The starting design was an 83-residue minibinder with three helices, modelled against a BFN domain-containing protein from Planctomycetota.

Target sequence, possibly a single domain of the protein: MMIEMVLSRIVTSDKRETQLIWLKEREGERSFAILIGPCEARAIEYHIKKFPTPRPLTHDLLASVITELNCQLERIEITELKNGIYFARLIIRQDGEVVEVDSRPSDAIALALRHNSPIFCAEKVIEEAAQFP

Starting design: QKTIEEKLKELEELIEEFRKKYGDNPSEAELGKLFTSAFKRFIGIASGDYQPSDNEKDPKKKRENRLLLPLMVDRIAEKFGIQ

Here is the predicted structure of the unmutated complex.
Amino acid sequence: MMIEMVLSRIVTSDKRETQLIWLKEREGERSFAILIGPCEARAIEYHIKKFPTPRPLTHDLLASVITELNCQLERIEITELKNGIYFARLIIRQDGEVVEVDSRPSDAIALALRHNSPIFCAEKVIEEAAQFP
Amino acid sequence: QKTIEEKLKELEELIEEFRKKYGDNPSEAELGKLFTSAFKRFIGIASGDYQPSDNEKDPKKKRENRLLLPLMVDRIAEKFGIQ
Repeated sequence: MMIEMVLSRIVTSDKRETQLIWLKEREGERSFAILIGPCEARAIEYHIKKFPTPRPLTHDLLASVITELNCQLERIEITELKNGIYFARLIIRQDGEVVEVDSRPSDAIALALRHNSPIFCAEKVIEEAAQFP
Repeated sequence: QKTIEEKLKELEELIEEFRKKYGDNPSEAELGKLFTSAFKRFIGIASGDYQPSDNEKDPKKKRENRLLLPLMVDRIAEKFGIQ
């Protein structure tokens, strides 16, 4: 079962490369943290904080490619937590057909924010991610 | 309401419990579980938009959460050598 999520927080620091985001159920109380890299964290933070840049960042470019190819990013889905690694996919509509593109959750979220696409997570992933006392 | 120092002391206890279960070299997903547990216990559940204190209307509590969360993240990152 897919559960709609929202990005509830990003925590960044110049002291380290690894950064942190939180996802929370849109209409529930479950939440979990994902550790992400510096480039994706910057892309997320830049969008949220509306920082202007003179040239597009990588994720701005990717979002534009989707639009310029007349595709729609309908949603992203976080689908598995397997061997300590999160898996996601982009659900892209092209000419009435669905194309699924493998992605890290961080990249998928950066794109979803730019396209205002909903974020979904498999309930099994939410349950696995929250398992600690 | 507990002080920030008291919460950080309790965080140390949570970190030690985590270390007993997952050891000294947890995966990023396992570390995510620690961050998740710490967030829920000491900050609370956010309302869903980009700021984790959106459900918190009290300005003093919002400020405390803004101070506490980076401290908690720094403490965990230091403990596990997160680059």

The binder's second helix lay across target strands bearing Leu20, Trp22, Phe32 and Leu35, while its first helix met target Phe132. A binder loop reached target Leu7 and Lys24, and the third helix and tail ran past target Arg9, Val11, Arg16 and Thr18.

Each mutant was made from, and compared with, the current lead, meaning the best design so far. All structures and effects came from computation rather than experiment.

## Mutant 1: p.Phe18Val

Binder Phe18, in the first helix, rested against target Phe132. With valine, predicted binding was reduced. Val18 only grazed target Pro133, and binder Lys33 and Ser37 lost hydrogen bonds to the target backbone. Valine was probably too short to replace the aromatic contact.

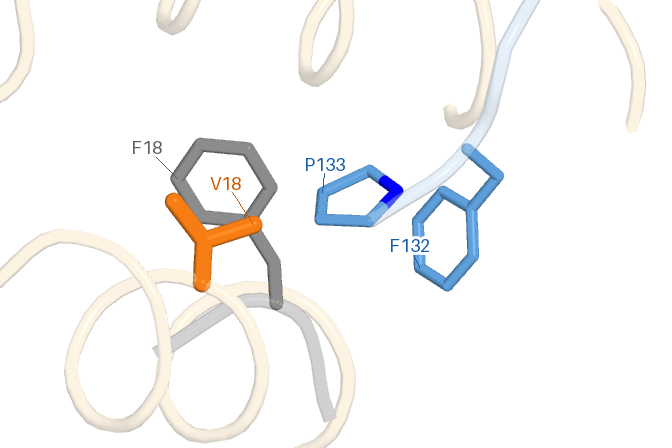
The p.Phe18Val site with target Phe132 and Pro133, showing the old side chain in gray, the new in orange and target residues in blue. These views use one predicted model apiece and draw its polar contacts as dashes; the text follows the consensus of the predictions, so the two can differ.

## Mutant 2: p.Glu28Ile

In the second helix, binder Glu28 contacted target Leu35. Isoleucine left computed binding about the same and was not kept. It still met Leu35, while binder Leu69 and Val73 lost contact with target Arg9 and Val11, respectively. The negative charge appeared dispensable.

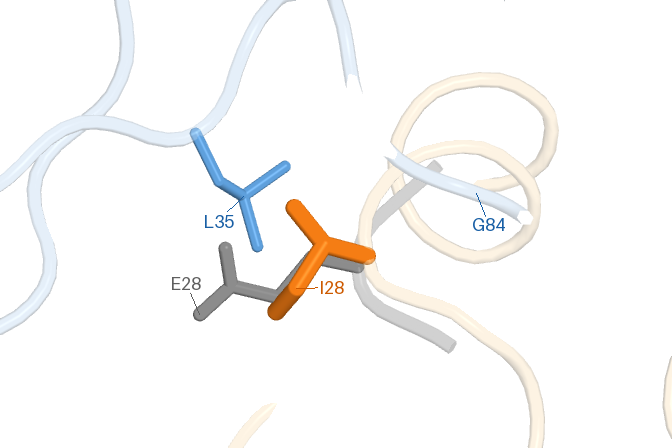
The p.Glu28Ile site with target Leu35 and Gly84.

## Mutant 3: p.Phe35Trp

Binder Phe35, in the second helix, sat against target Leu20 and Leu35. The tryptophan mutant was expected to be a much weaker binder. It could not be placed reliably on the target, possibly because the larger ring did not fit this hydrophobic patch.

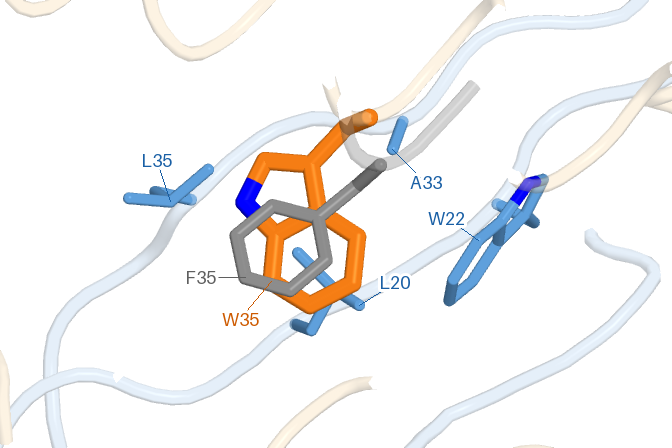
The p.Phe35Trp mutant overlaid on the earlier pose, with target Leu20, Trp22, Ala33 and Leu35.

## Mutant 4: p.Leu31Ser

One helical turn earlier, binder Leu31 also touched target Leu35. Computed binding fell sharply with serine, and no dependable complex emerged. A small polar side chain probably could not cover the target's leucine.

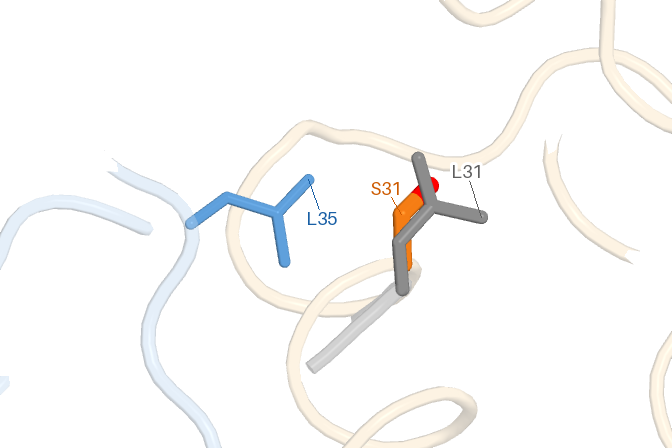
The p.Leu31Ser mutant overlaid on the earlier pose, beside target Leu35.

## Mutant 5: p.Ala46Tyr

Binder loop residue Ala46 lightly brushed target Ser8 and Lys24. Tyrosine was predicted to diminish binding greatly. The mutant's position was uncertain, but the loop may have lain too close to the target to admit a bulky ring.

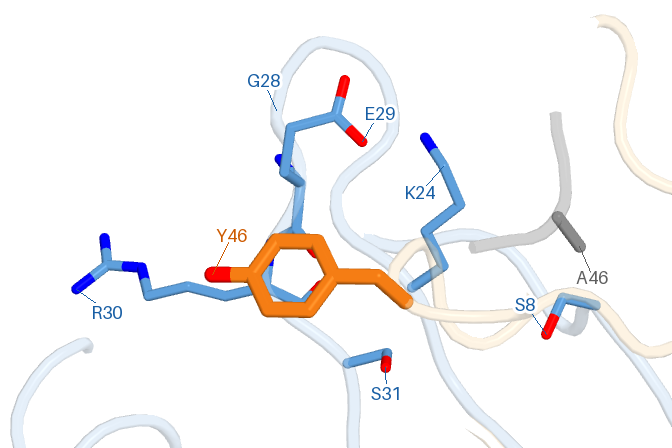
The p.Ala46Tyr mutant overlaid on the earlier pose, near target Ser8, Lys24 and Glu29.

## Mutant 6: p.Thr36Ile

From the second helix, binder Thr36 contacted target Phe32 and hydrogen-bonded to the backbone of target Ala33. Predicted binding was greatly reduced with isoleucine, and the model gave no trustworthy arrangement. Isoleucine is larger and lacks a hydroxyl, so crowding or lost hydrogen bonding could have been responsible.

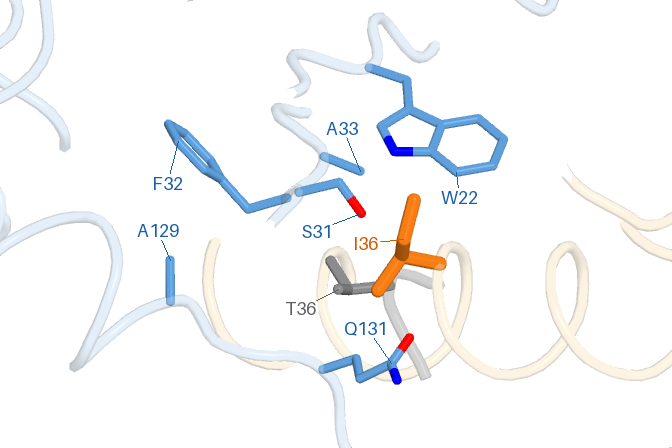
The p.Thr36Ile site with target Trp22, Phe32 and Ala33.

## Mutant 7: p.Gly48Ala

Gly48, in the binder loop, made only glancing contact with target Val6, Leu7 and Ser8. Alanine was predicted to boost binding, and this mutant became the current lead. Ala48 settled against target Ser8, and binder Val73 gained contact with target Leu20. The methyl group may have filled a small gap or steadied the loop.

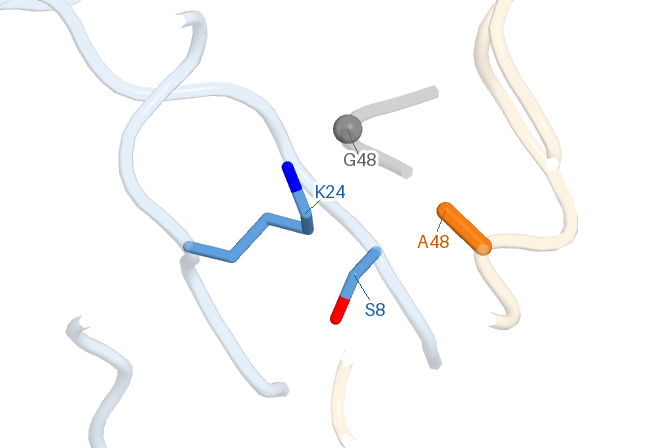
The p.Gly48Ala site with target Ser8 and Lys24, the old binder overlaid on the new pose.

## Mutant 8: p.Ser37Ala

Binder Ser37, in the second helix, touched target Phe132 and hydrogen-bonded to the backbone of target Pro133. Computed binding went up with alanine, which was carried forward. Ala37 kept the Phe132 contact and binder Glu17 gained one, although binder positions 37 and 41 both lost hydrogen bonds to Pro133. Alanine's nonpolar surface and preference for helices plausibly outweighed those losses.

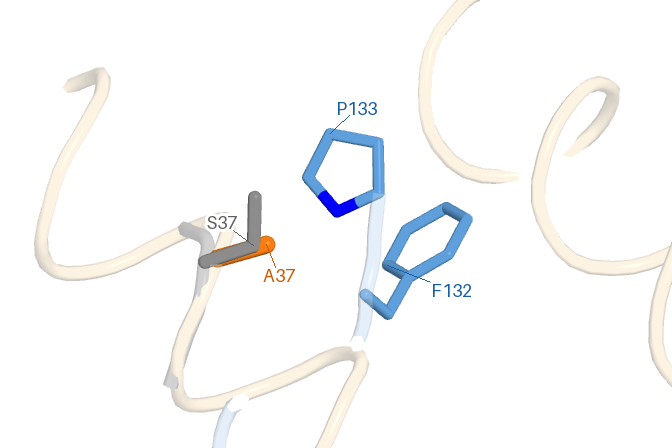
The p.Ser37Ala site with target Phe132 and Pro133.

## Mutant 9: p.Ser47Gly

Ser47, in the binder loop, only skimmed target Ser8. The glycine mutant was expected to be a far weaker binder, and its placement was unreliable. So slight a contact did not explain the loss; glycine may have made the loop too flexible.

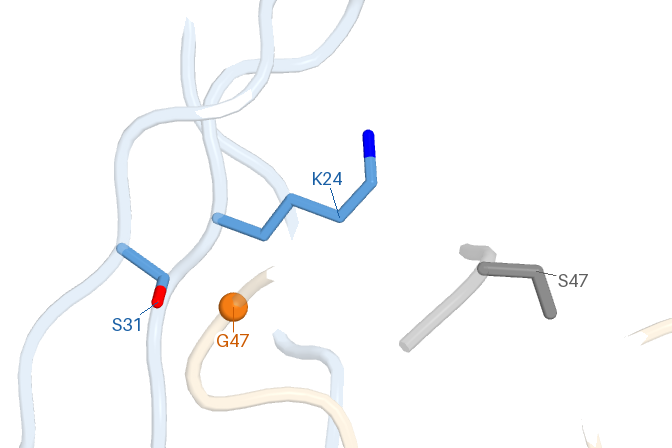
The p.Ser47Gly mutant overlaid on the earlier pose, with target Lys24 and Ser31.

## Mutant 10: p.Lys33Met

In the current lead, second-helix Lys33 formed a salt bridge with target Glu128. Predicted binding was essentially unchanged by methionine, so lysine stayed. Met33 leaned on target Ala129, and binder Arg41 regained its hydrogen bond to the backbone of target Pro133. These gains may have offset the missing charge pair.

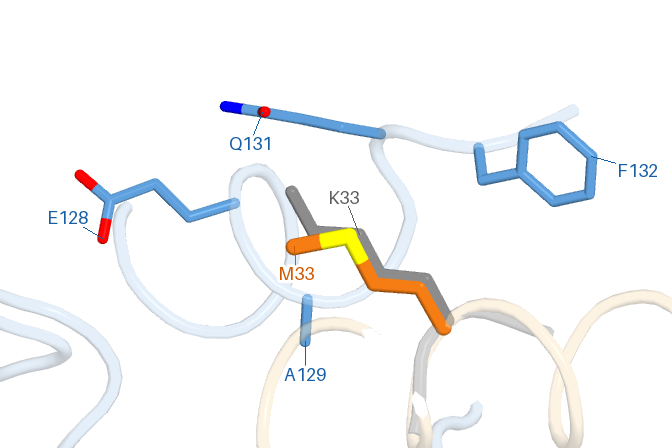
The p.Lys33Met site with target Glu128, Ala129, Gln131 and Phe132.

## Mutant 11: p.Pro70Asp

Binder Pro70, in the third helix, had no persistent contact with the target. With aspartate, computed binding dropped steeply and the complex could not be modelled with confidence. Direct contacts offered no explanation, though the new charge or altered backbone may have disturbed the binder's shape.

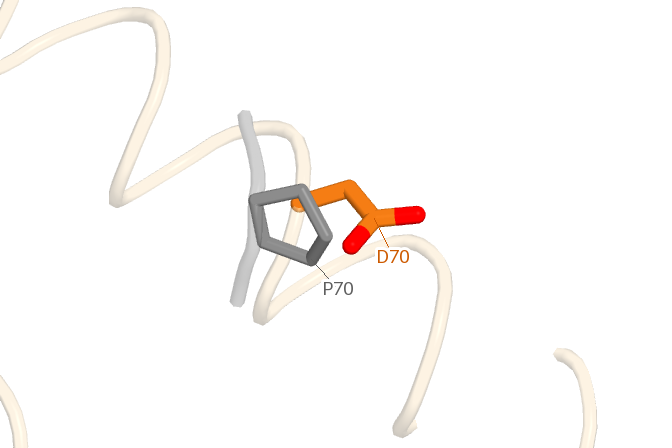
The p.Pro70Asp mutant overlaid on the earlier pose, with no target residue near enough to draw.

## Mutant 12: p.Ala37Gly

The binder's recently introduced Ala37 lay against target Phe132. Glycine was predicted to diminish binding severely. Gly37 held no stable target contact, and binder Glu17 also lost touch with Phe132. Removing the methyl group probably cost both nonpolar contact and helix stability, consistent with alanine's advantage over serine.

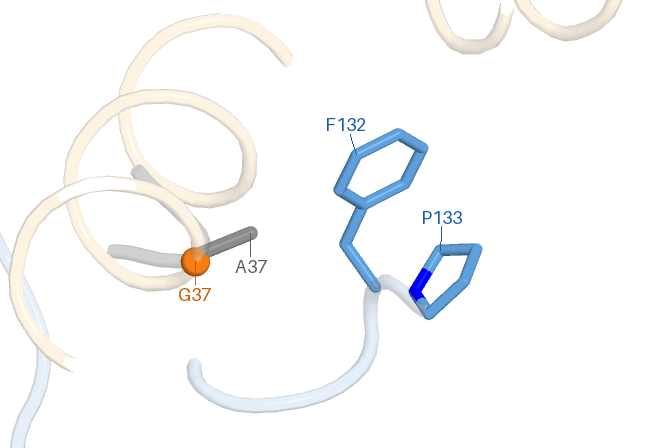
The p.Ala37Gly site with target Phe132 and Pro133.

## Mutant 13: p.Phe35Trp

This substitution recurred in the current lead, where binder Phe35 still contacted target Leu20 and Leu35. Predicted binding was again greatly reduced, with no reliable placement. The two added alanines had apparently made no room for the larger ring.

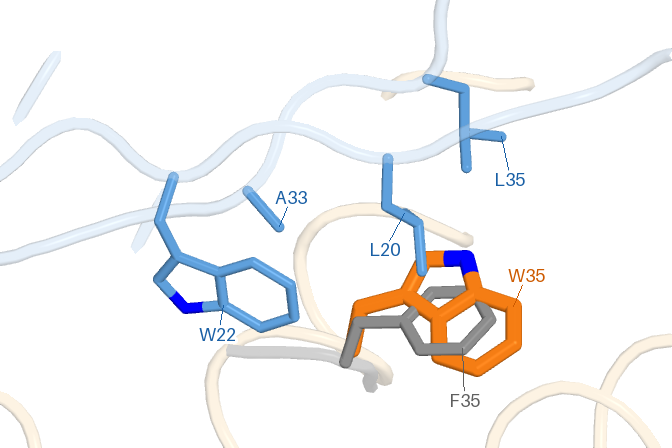
The p.Phe35Trp site with target Leu20, Trp22, Ala33 and Leu35.

## Mutant 14: p.Lys33Arg

Binder Lys33, paired with target Glu128, was exchanged for another positive residue. Computed binding went down. In place of the salt bridge, Arg33 hydrogen-bonded to the Glu128 backbone and touched target Ala129, while binder Glu17 lost contact with target Phe132. Since methionine had been tolerated, arginine's bulky tip was a likelier cause than the lost salt bridge alone.

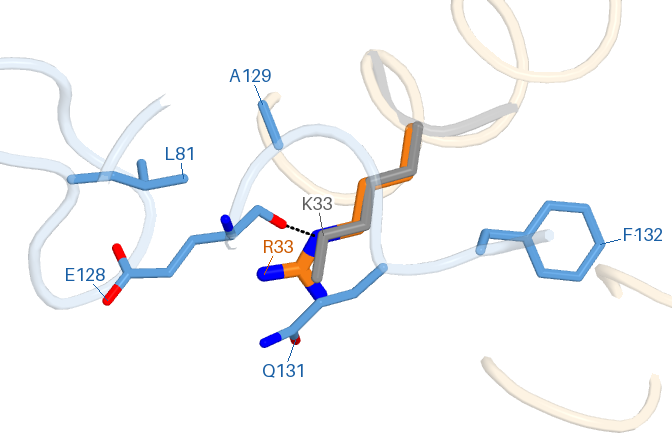
The p.Lys33Arg site with target Leu81, Glu128, Ala129 and Phe132.

## Mutant 15: p.Phe35Ala

This substitution removed the binder ring that covered target Leu20 and Leu35. The result was expected to be a much weaker binder. Ala35 scarcely reached target Leu20, Trp22 and Ala33, and binder Asp74 lost a salt bridge with target Lys15. Binder Thr36 and Pro70 gained contacts with target Trp22 and Val11, respectively, but these apparently could not replace the ring's hydrophobic surface.

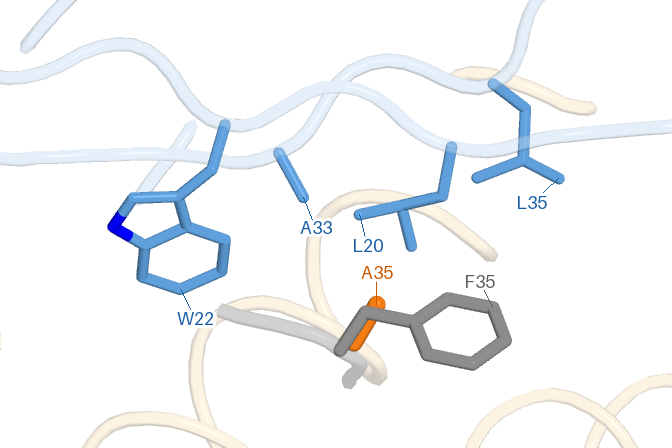
The p.Phe35Ala site with target Leu20, Trp22, Ala33 and Leu35.

## Mutant 16: p.Phe35Pro

Proline next replaced binder Phe35 over the same two target leucines. Computed binding went down drastically, and no credible bound arrangement was found. Proline probably both left the patch uncovered and distorted the second helix.

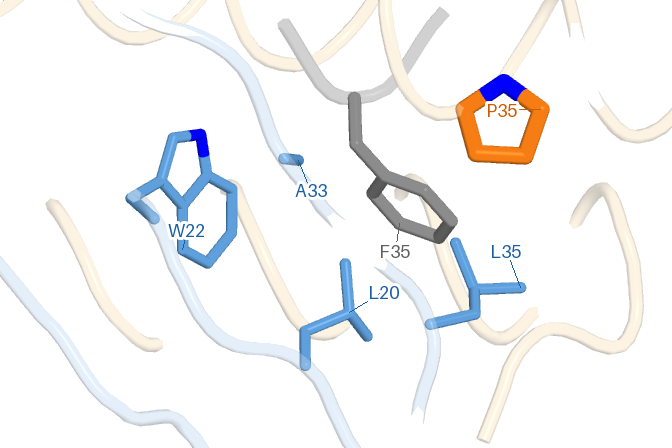
The p.Phe35Pro mutant overlaid on the earlier pose, with target Leu20, Trp22, Ala33 and Leu35.

## Mutant 17: p.Leu69Met

Binder Leu69, in the third helix, touched target Arg9, Val11 and Trp22. Predicted binding was improved by methionine, and the mutant became the current lead. Met69 kept only the Arg9 contact, but binder Ala46 now pressed against target Ser8, and binder Tyr50 formed a backbone-to-backbone hydrogen bond with target Leu7. The flexible, unbranched side chain may have let the loop seat more closely.

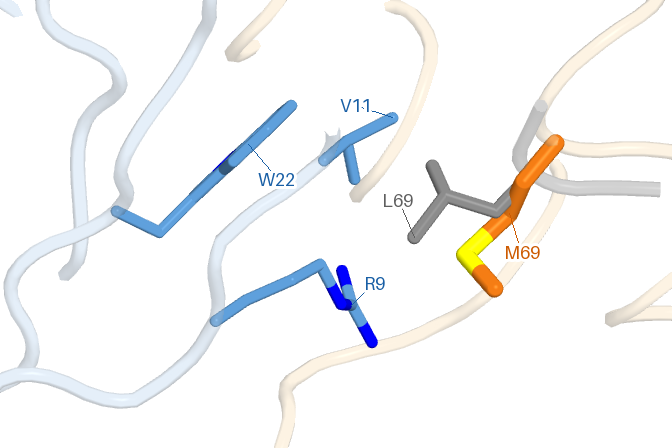
The p.Leu69Met site with target Arg9, Val11 and Trp22.

## Mutant 18: p.Asp74Glu

Binder Asp74, in the third helix, formed salt bridges with target Lys15 and Arg16. Computed binding held roughly steady with glutamate, which was not adopted. Glu74 paired only with Arg16, suggesting that the Lys15 interaction added little.

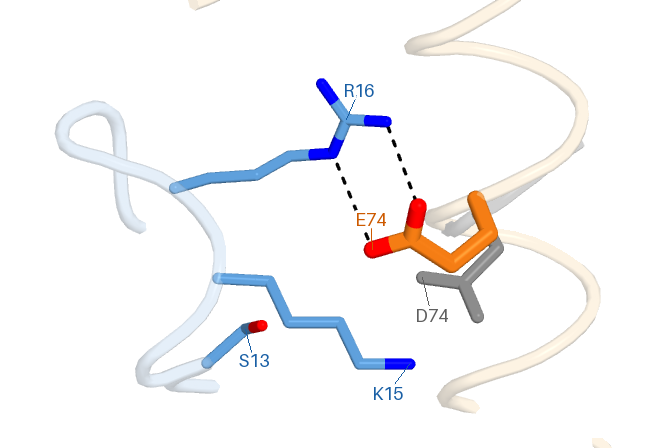
The p.Asp74Glu site with target Ser13, Lys15 and Arg16.

## The final design and the target's preferences

The best design carried p.Ser37Ala/p.Gly48Ala/p.Leu69Met. Its interface was modelled confidently, and it was expected to be a much stronger binder than the starting design.

Final design: QKTIEEKLKELEELIEEFRKKYGDNPSEAELGKLFTAAFKRFIGIASADYQPSDNEKDPKKKRENRLLMPLMVDRIAEKFGIQ

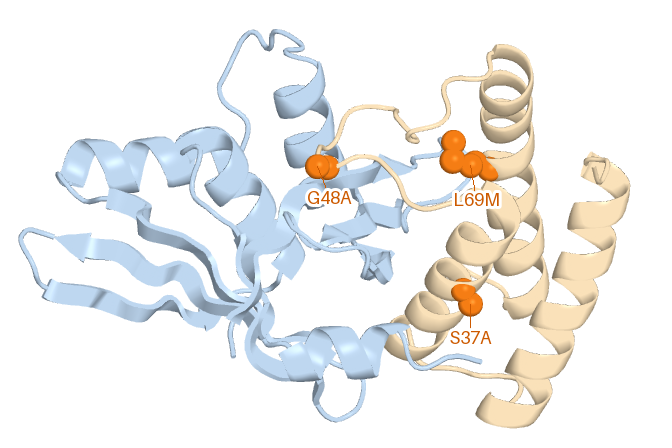
The final complex, with the target in pale blue, the binder in pale orange and the substituted side chains as orange spheres.

The predictions favored a largely hydrophobic second helix against the target's strands: binder Leu31 and Phe35 over the target's leucines, with Thr36 hydrogen-bonded to the backbone of target Ala33. Around target Phe132, they favored an aromatic ring at binder position 18 and alanine at 37. The binder loop fared best with small residues other than glycine at 46 to 48, and position 69 with methionine rather than leucine.

Charged binder positions were more forgiving, as isoleucine at 28, methionine at 33 and glutamate at 74 each left predicted binding about level, although arginine at 33 reduced it. The predictions argued most strongly against enlarging or shrinking binder Phe35, placing serine at 31, isoleucine at 36 or tyrosine at 46, introducing glycine at 37 or 47, and replacing Pro70 with aspartate.